# Editing a minibinder against Cas2

The target is the CRISPR-associated endoribonuclease Cas2 from Bacteroidales.

Target sequence: MWVFVFFDLPTETKHQRKQAAKFRKNLICDGFTMFQFSFYIRHCPSKENADVHIKRVKSFIPTDGVVGLLCVTDKQFGAMELFQGKSEKNLPIGSQQLELF

Starting binder: SRAKRIREFALILLDFAEVGKDPDELVSVFSSDPELQRIFEEFKEVIKEVQRRRDEGLIERIRKVREEYLDDDDDDDAEELLRRARRILQ

Co-folded model of the target and the binder:
């Protein structure tokens, strides 16, 4: 099983930046790794173990922003397709900053 | 923004150094911008060197740089952020 955590947290104030950084650090301390900006992943050996980590993440979600949680099988994770290109039809993940306004 | 993404990446690498995670686990931060990709690799190399050192003061120096990154609300360029990270090694 893989647990996905994806989020959009405000960073306009110092307090908001600290809360966002604390959330990311808590994810890392719980064995998550950054797959992409605002998209963290953890491998879990079972669904029961995945549910434990999902409960932990829920316990430290910040009061502001949006957080998504998803659990997928190893087969579903292995079927993931990733693309990297400079095509005007496909924006790179880093250039998504223009859409955050 | 570009600066905010560089700062976020740098903050995560500092957390990796503190908890002892391998920076190469950050496999999938993709950018089509070659300059950003180079900057990310330079940060990774700094953090790998921090982790190779078994200096008792490293954790405190990591935390100080982390607070500097969080106190900035703005437009530090990648060179300045890299310079601050390299101070951990001094």
């Amino acid at each position: 099983m893989w647990v996905f955590v994806f989020f959009d947290l405000p960073t306009e104030t110092k307090h908001q930046r600290k809360q966002a950084a604390k959330f990311r650090k808590n994810l890392i301390c719980d064995g998550f790794t950054m797959f992409q900006f605002s998209f963290y992943i953890r491998h879990c050996p079972s669904k029961e173990n995945a549910d434990v980590h999902i409960k932990r993440v829920k316990s430290f979600i910040p009061t502001d922003g949006v957080v998504g949680l998803l659990c997928v099988t190893d087969k579903q994770f292995g079927a993931m397709e990733l693309f990297q290109g400079k095509s005007e039809k496909n924006l790179p993940i880093g250039s998504q900053q223009l859409e955050l306004f | 923004s570009r600066a905010k993404r560089i700062r976020e990446f740098a903050l995560i690498l500092l957390d990796f150094a503190e908890v002892g995670k391998d920076p190469d686990e950050l496999v999938s931060v993709f950018s089509s911008d070659p300059e950003l990709q180079r900057i990310f690799e330079e940060f990774k190399e700094v953090i790998k060197e921090v982790q190779r050192r078994r200096d008792e003061g490293l954790i405190e120096r990591i935390r100080k740089v982390r607070e500097e990154y969080l106190d900035d609300d703005d437009d530090d360029d990648a060179e300045e952020l890299l310079r601050r990270a390299r101070r951990i090694l001094q």

All structures, and all verdicts on whether binding rises, falls or holds, are computed rather than measured.

## Variant 1

Q: The binder takes R to V at position 5, E to Q at 18 and S to E at 28. In helix 1, R5 rests on target F37 and E18 forms a salt bridge with target K25; in helix 2, S28 grazes target F35 and Q36. Should I expect a boost in binding?

A: No, expect a steep decline. No reliable bound arrangement emerges, so contacts cannot identify the culprit. The starting binder remains the current lead.

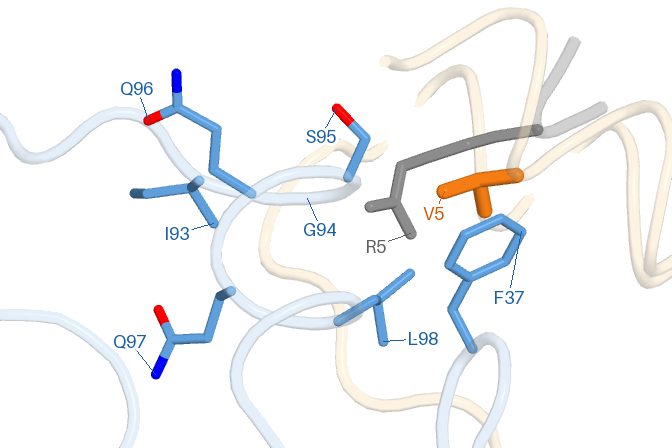
R to V at position 5 near target F37, with the old side chain gray, the new one orange and target residues blue. These views use one predicted model apiece and draw its polar contacts as dashes; the text goes by what most predictions agree on, which may be fewer bonds.

## Variant 2

Q: In binder helix 4, E67 and D71 form salt bridges with target K18 and K14, respectively. True or false: E to I at position 67 with D to L at 71 strengthens binding.

A: False; predicted binding weakens. Binder I67 makes no lasting contact, and L71 only brushes target K14. Hydrocarbon side chains probably cannot replace the attraction between acids and lysines.

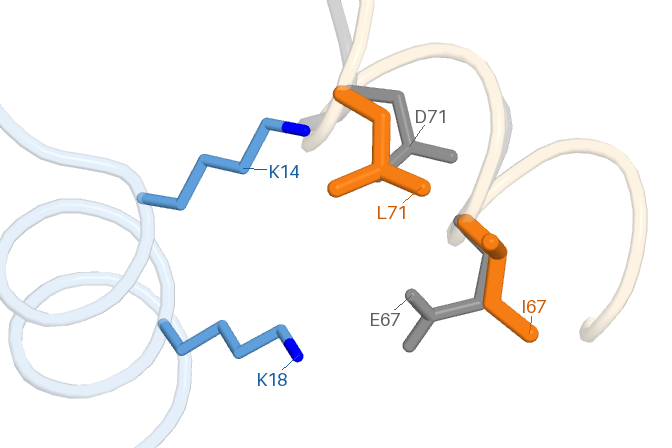
E to I at position 67 and D to L at 71, with target K14 and K18.

## Variant 3

Q: Binder R5 lies against target F37, while V27 in helix 2 has no regular target partner. Is the interaction likely to be reinforced by R to E at position 5 with V to A at 27?

A: Yes, likely reinforced, and this becomes the current lead. E5 still meets target F37, and A27 stays unengaged. Elsewhere, binder K4 reaches target T11, and binder E25 and S28 gain hydrogen bonds to target T33 and the F35 backbone, though other contacts lapse. Less positive charge may suit this basic site, but neither edit is tested alone.

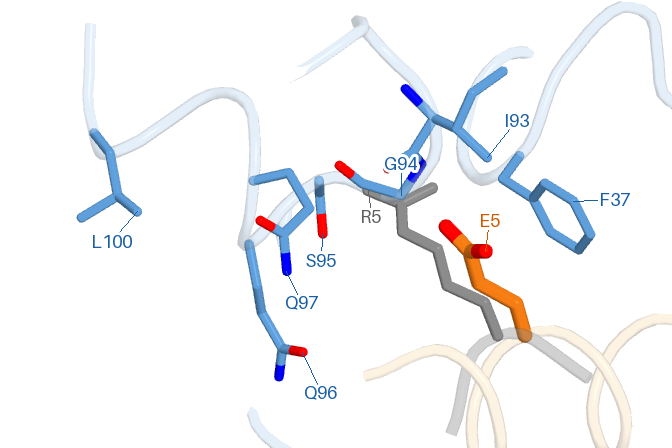
R to E at position 5, with target F37 and I93 through Q97.

## Variant 4

Q: Binder R63, in helix 4, sits near the similarly charged target K25. If you tried R to Y at position 63, what would you anticipate for binding?

A: A predicted decline. The tyrosine only skims target K25. Removing a repulsion sounds helpful, and the contacts leave the loss unexplained.

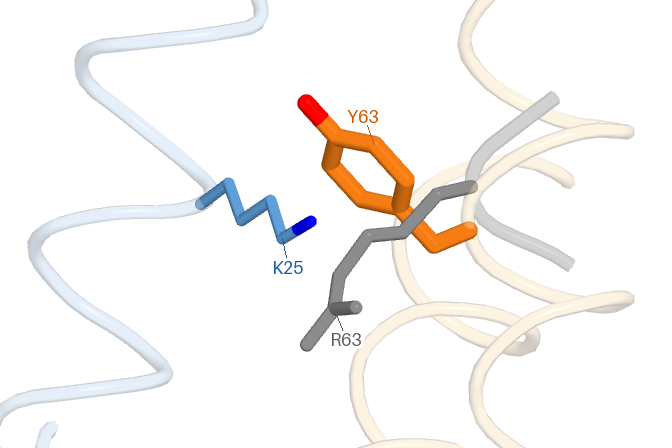
R to Y at position 63 beside target K25.

## Variant 5

Q: Binder loop residue S32 lightly touches target Q84. Statement: S to G at position 32 would impair recognition of the target. True?

A: Not true; recognition is predicted to improve, and the edit joins the current lead. G32 has no persistent contact here, but binder K21 settles against target T33. Glycine's backbone freedom may let neighboring segments seat better.

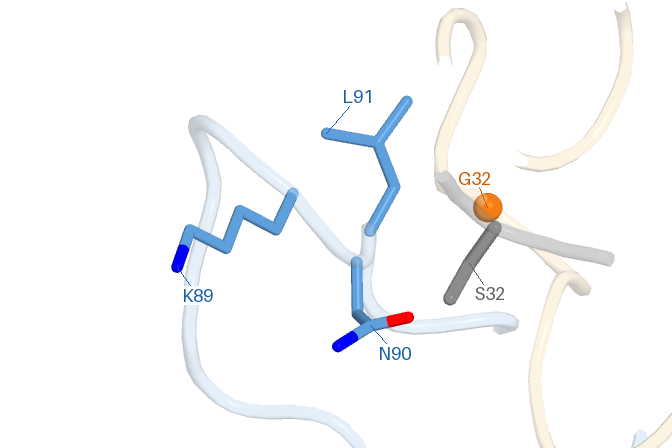
S to G at position 32 near target K89, N90 and L91, with the old binder overlaid on the new pose.

## Variant 6

Q: In binder helix 1, R2 is unengaged, K4 hydrogen-bonds to target T11, and D15 lies against target K25 and I28. Should I expect R to Y at position 2, K to E at 4 and D to F at 15 to boost binding?

A: No, expect a large decline. Y2 stays unengaged, E4 loses the hydrogen bond, and F15 additionally reaches target C29. The binder moves, breaking its E18 salt bridge to target K25. Bulk at 15 may displace the helix, though the charge reversal could contribute.

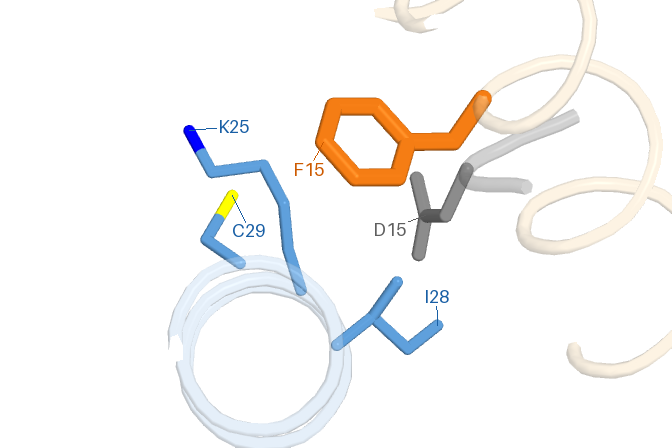
D to F at position 15, with target K25, I28 and C29.

## Variant 7

Q: Binder V29, in helix 2, nestles against target M34, Q36 and F37. True or false: V to F at position 29 strengthens binding.

A: False; modelled binding gets much weaker. The ring meets target F35 and P92 instead, the binder shifts, and its K4 and S28 lose hydrogen bonds. The space that fits valine appears too small for phenylalanine.

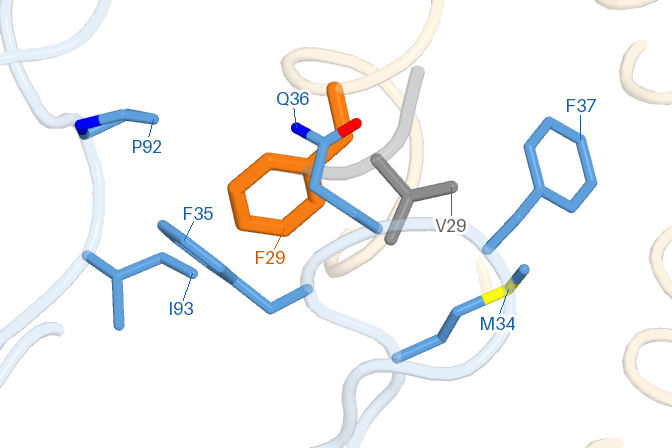
V to F at position 29 among target M34, F35, Q36, F37 and P92.

## Variant 8

Q: Binder L26, also in helix 2, leans on target M34. Is L to F at position 26 likely to reinforce the interaction?

A: No, it is likely to undermine it severely. F26 touches target T33 as well as M34, but the binder is displaced, separating its E8 from target F37 and its I12 from target Y40. Again, extra bulk seems to spoil a close fit.

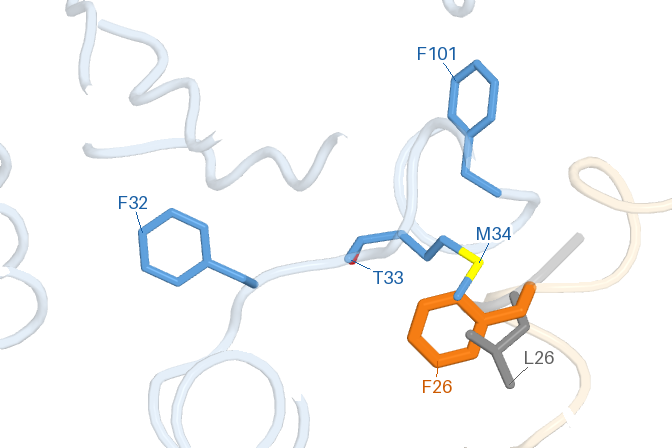
L to F at position 26 beside target T33 and M34.

## Variant 9

Q: Binder D71 now has a salt bridge to target K18 and a backbone hydrogen bond to target K14. What would you anticipate from D to Y at position 71?

A: A decline in computed binding. Y71 lies against target K18, but both polar links disappear. As in variant 2, these lysines seem to prefer an acidic partner.

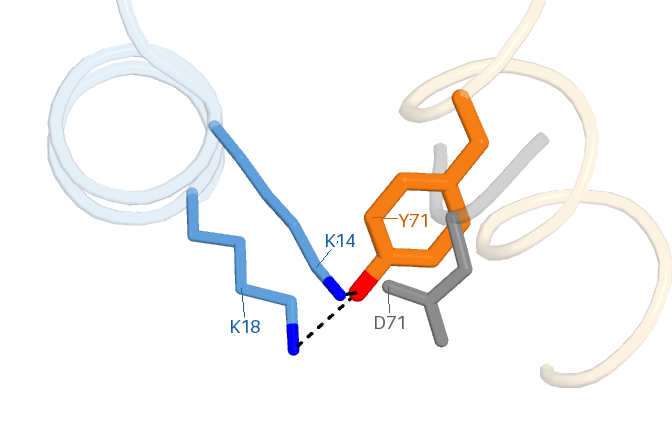
D to Y at position 71 near target K14 and K18, with the old binder overlaid on the new pose.

## Variant 10

Q: Binder K4 hydrogen-bonds to target T11, while binder E8 and D71 pair with target R24 and K18. Statement: K to N at position 4, E to Y at 8 and D to W at 71 would impair recognition. True?

A: True, predicted recognition is greatly impaired. N4 keeps the hydrogen bond and both aromatics find surfaces to rest on, but their positions lose the salt bridges. Packing probably fails to compensate for the missing charges.

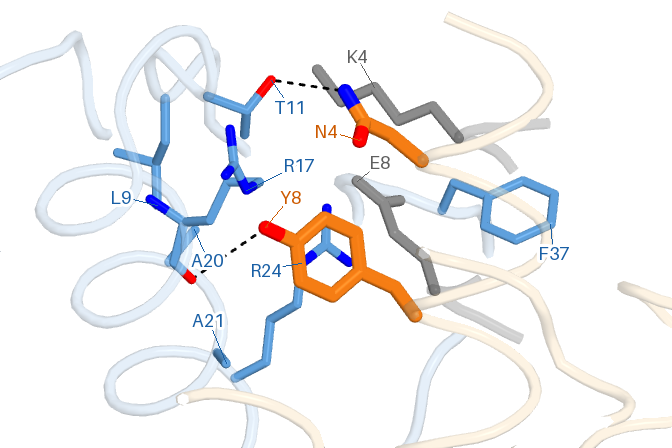
E to Y at position 8 and K to N at 4, with target T11, R17, A21 and R24.

## Variant 11

Q: In binder helix 1, R2 lacks a target partner, and F16 covers target I28 and T33. Should I expect R to Q at position 2 with F to M at 16 to boost binding?

A: No, expect a decline. Q2 remains free, while M16 retains only target I28, and binder K21 also leaves target T33. A rigid ring may support this patch better than flexible methionine.

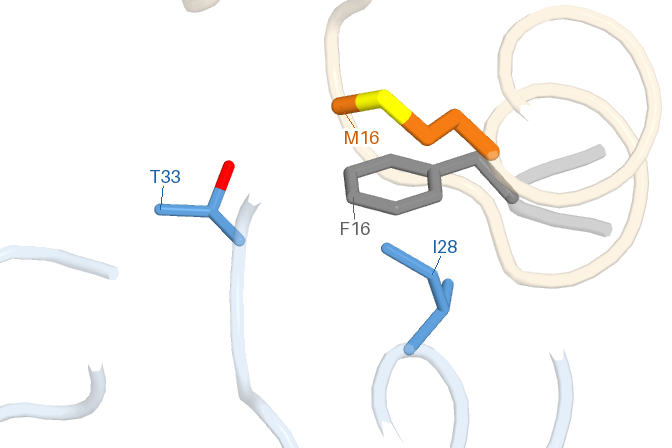
F to M at position 16 beside target I28 and T33.

## Variant 12

Q: In the binder's acidic loop, D72 grazes target K14, while D73 and D75 form salt bridges with target K14 and R17. True or false: D to W at positions 72 and 73, with D to Y at 75, strengthens binding.

A: False; predicted binding falls sharply. The tryptophans make little or no contact, and Y75 rests on target T11 and R17 as the binder repositions. Losing the salt bridges is a plausible cause, as is the added bulk.

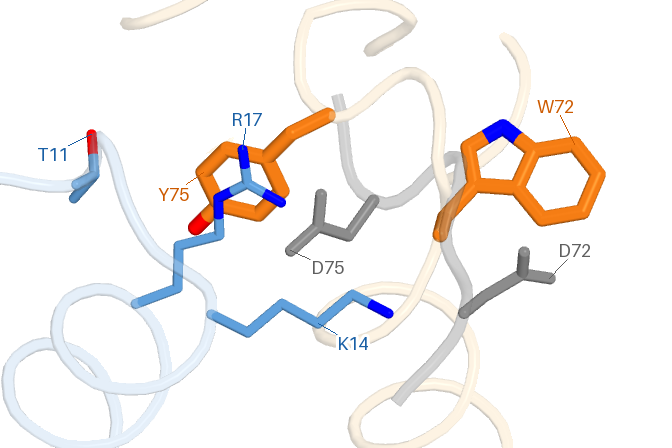
D to Y at position 75 and D to W at 72, with target T11, K14 and R17.

## Variant 13

Q: Binder F16 contacts target I28 and T33, E25 in helix 2 hydrogen-bonds to target T33, and D72 brushes target K14. Is the interaction likely to be reinforced by F to Y at position 16, E to D at 25 and D to S at 72?

A: Yes, likely reinforced, and all three enter the current lead. Y16 keeps target I28 and hydrogen-bonds to the target M34 backbone. The shorter D25 gives up its bond to target T33, while binder K21 gains one. The S72 backbone bonds to target K14. These new hydrogen bonds may explain the gain, though no single edit can be credited.

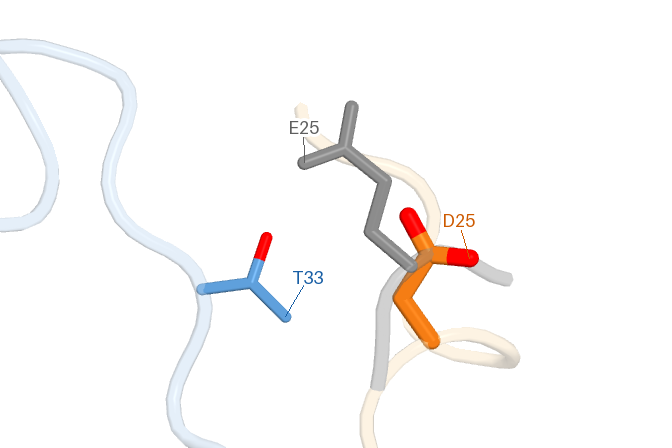
E to D at position 25 beside target T33.

## Variant 14

Q: Binder loop residue K21 hydrogen-bonds to target T33 and the target F32 backbone. If you tried K to E at position 21, what would you anticipate?

A: A large drop in predicted binding. E21 has no stable hold on the target, and binder I12 loses target Y40. Glutamate cannot donate hydrogen bonds as lysine's side chain does, which probably releases an anchor.

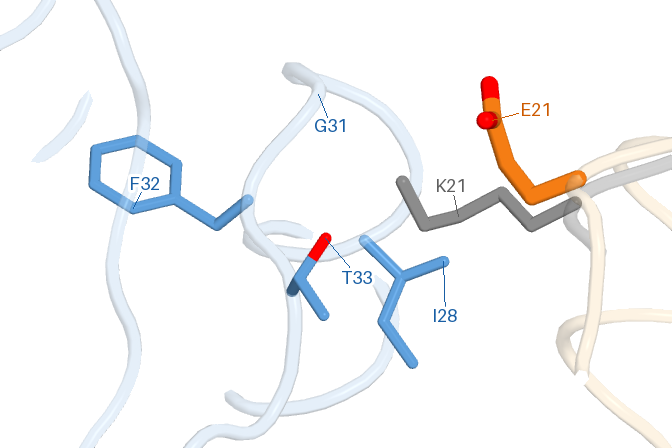
K to E at position 21, with target I28, G31, F32 and T33.

## Variant 15

Q: Binder D15 touches target K25, and binder Y16 engages target I28 and M34. Statement: D to N at position 15 with Y to D at 16 would impair recognition. True?

A: True, recognition is expected to suffer badly. The binder cannot be placed with confidence, leaving its new contacts unknown. Losing the ring is a reasonable suspect, but its effect is not isolated.

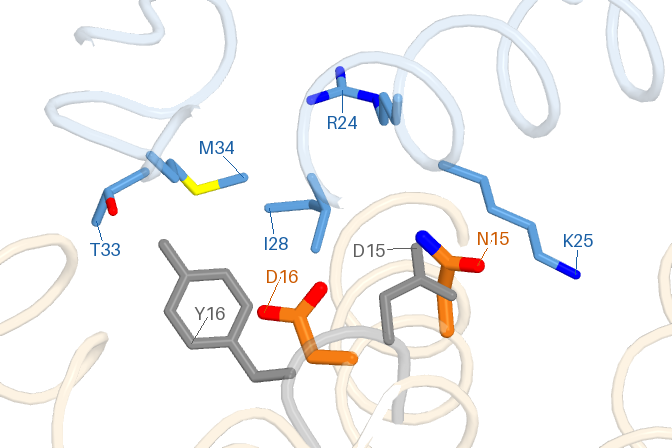
D to N at position 15 and Y to D at 16, with target K25, I28 and M34.

## Variant 16

Q: In binder helix 1, E5 touches target F37, E8 meets target R24 and F37, and I12 sits against target R24, M34 and Y40. Should I expect E to P at position 5, E to D at 8 and I to M at 12 to boost binding?

A: No, expect a major decline. P5 keeps its contact, D8 retains the salt bridge but loses target F37, and M12 trades target R24 for I28. The whole binder shifts. Proline may distort the helix, and the other edits may disturb its fit.

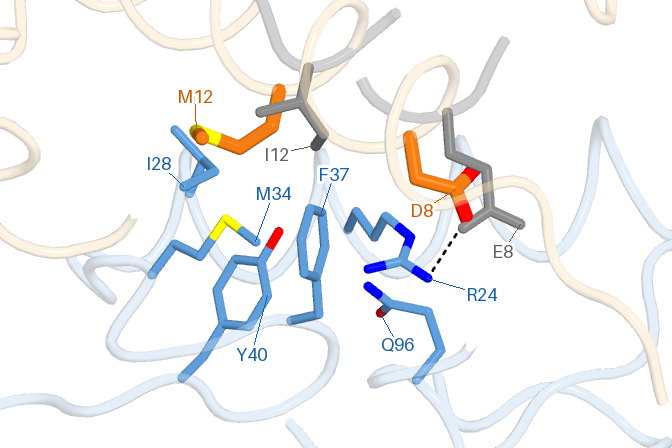
I to M at position 12 and E to D at 8, with target R24, I28, M34, F37 and Y40.

## Variant 17

Q: Binder K4 both packs against and hydrogen-bonds to target T11, while L36 in helix 3 contacts target F37. True or false: K to R at position 4 with L to Y at 36 strengthens binding.

A: False; computed binding is far weaker. R4 keeps only the hydrogen bond, and Y36 still meets target F37. Binder I12 loses target Y40, and binder K21 loses its bond to target F32. The larger side chains may strain contacts elsewhere, but the size of the drop is not clearly explained.

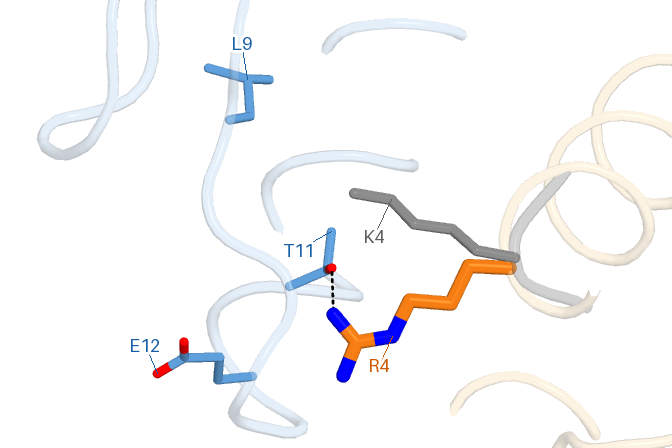
K to R at position 4 near target L9, T11 and E12.

## What this target wants

The best design is variant 13, predicted to bind far better than the start. It carries R to E at position 5, F to Y at 16, E to D at 25, V to A at 27, S to G at 32 and D to S at 72.

Final binder: SRAKEIREFALILLDYAEVGKDPDDLASVFSGDPELQRIFEEFKEVIKEVQRRRDEGLIERIRKVREEYLDSDDDDDAEELLRRARRILQ

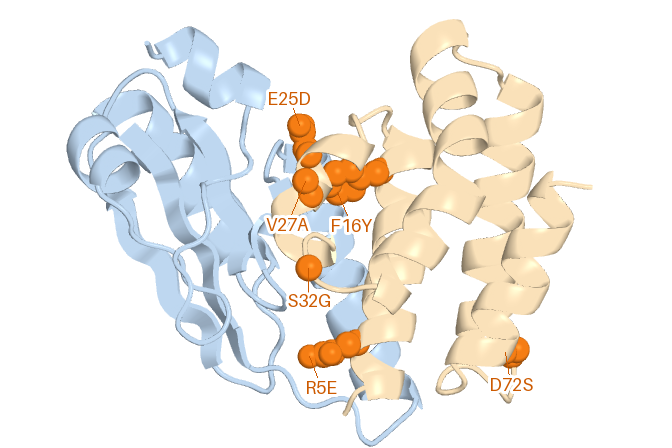
The final complex, with the target pale blue, the binder pale orange and side chains that differ from the start as orange spheres.

The predictions favor a snug hydrophobic center, with aliphatic binder I12, L26 and V29 around target M34, and an aromatic ring at binder position 16 against target I28. Tyrosine there also reaches the target backbone. Hydrogen bonds border this center, from binder K4 to target T11, K21 to target F32 and T33, and S28 to target F35. Glycine is preferred to serine at binder position 32.

They also favor acids facing the target's basic helix: binder E8 with target R24, E18 with target K25, D71 with target K18, and D75 with target K14 and R17. Of these acids, only D71 is tested alone.

The predictions argue against phenylalanine at binder positions 26 and 29, charge reversal at 21, tyrosine at 63, and replacing salt-bridging acids with hydrophobic side chains. A larger residue can add a local contact while costing others across the interface.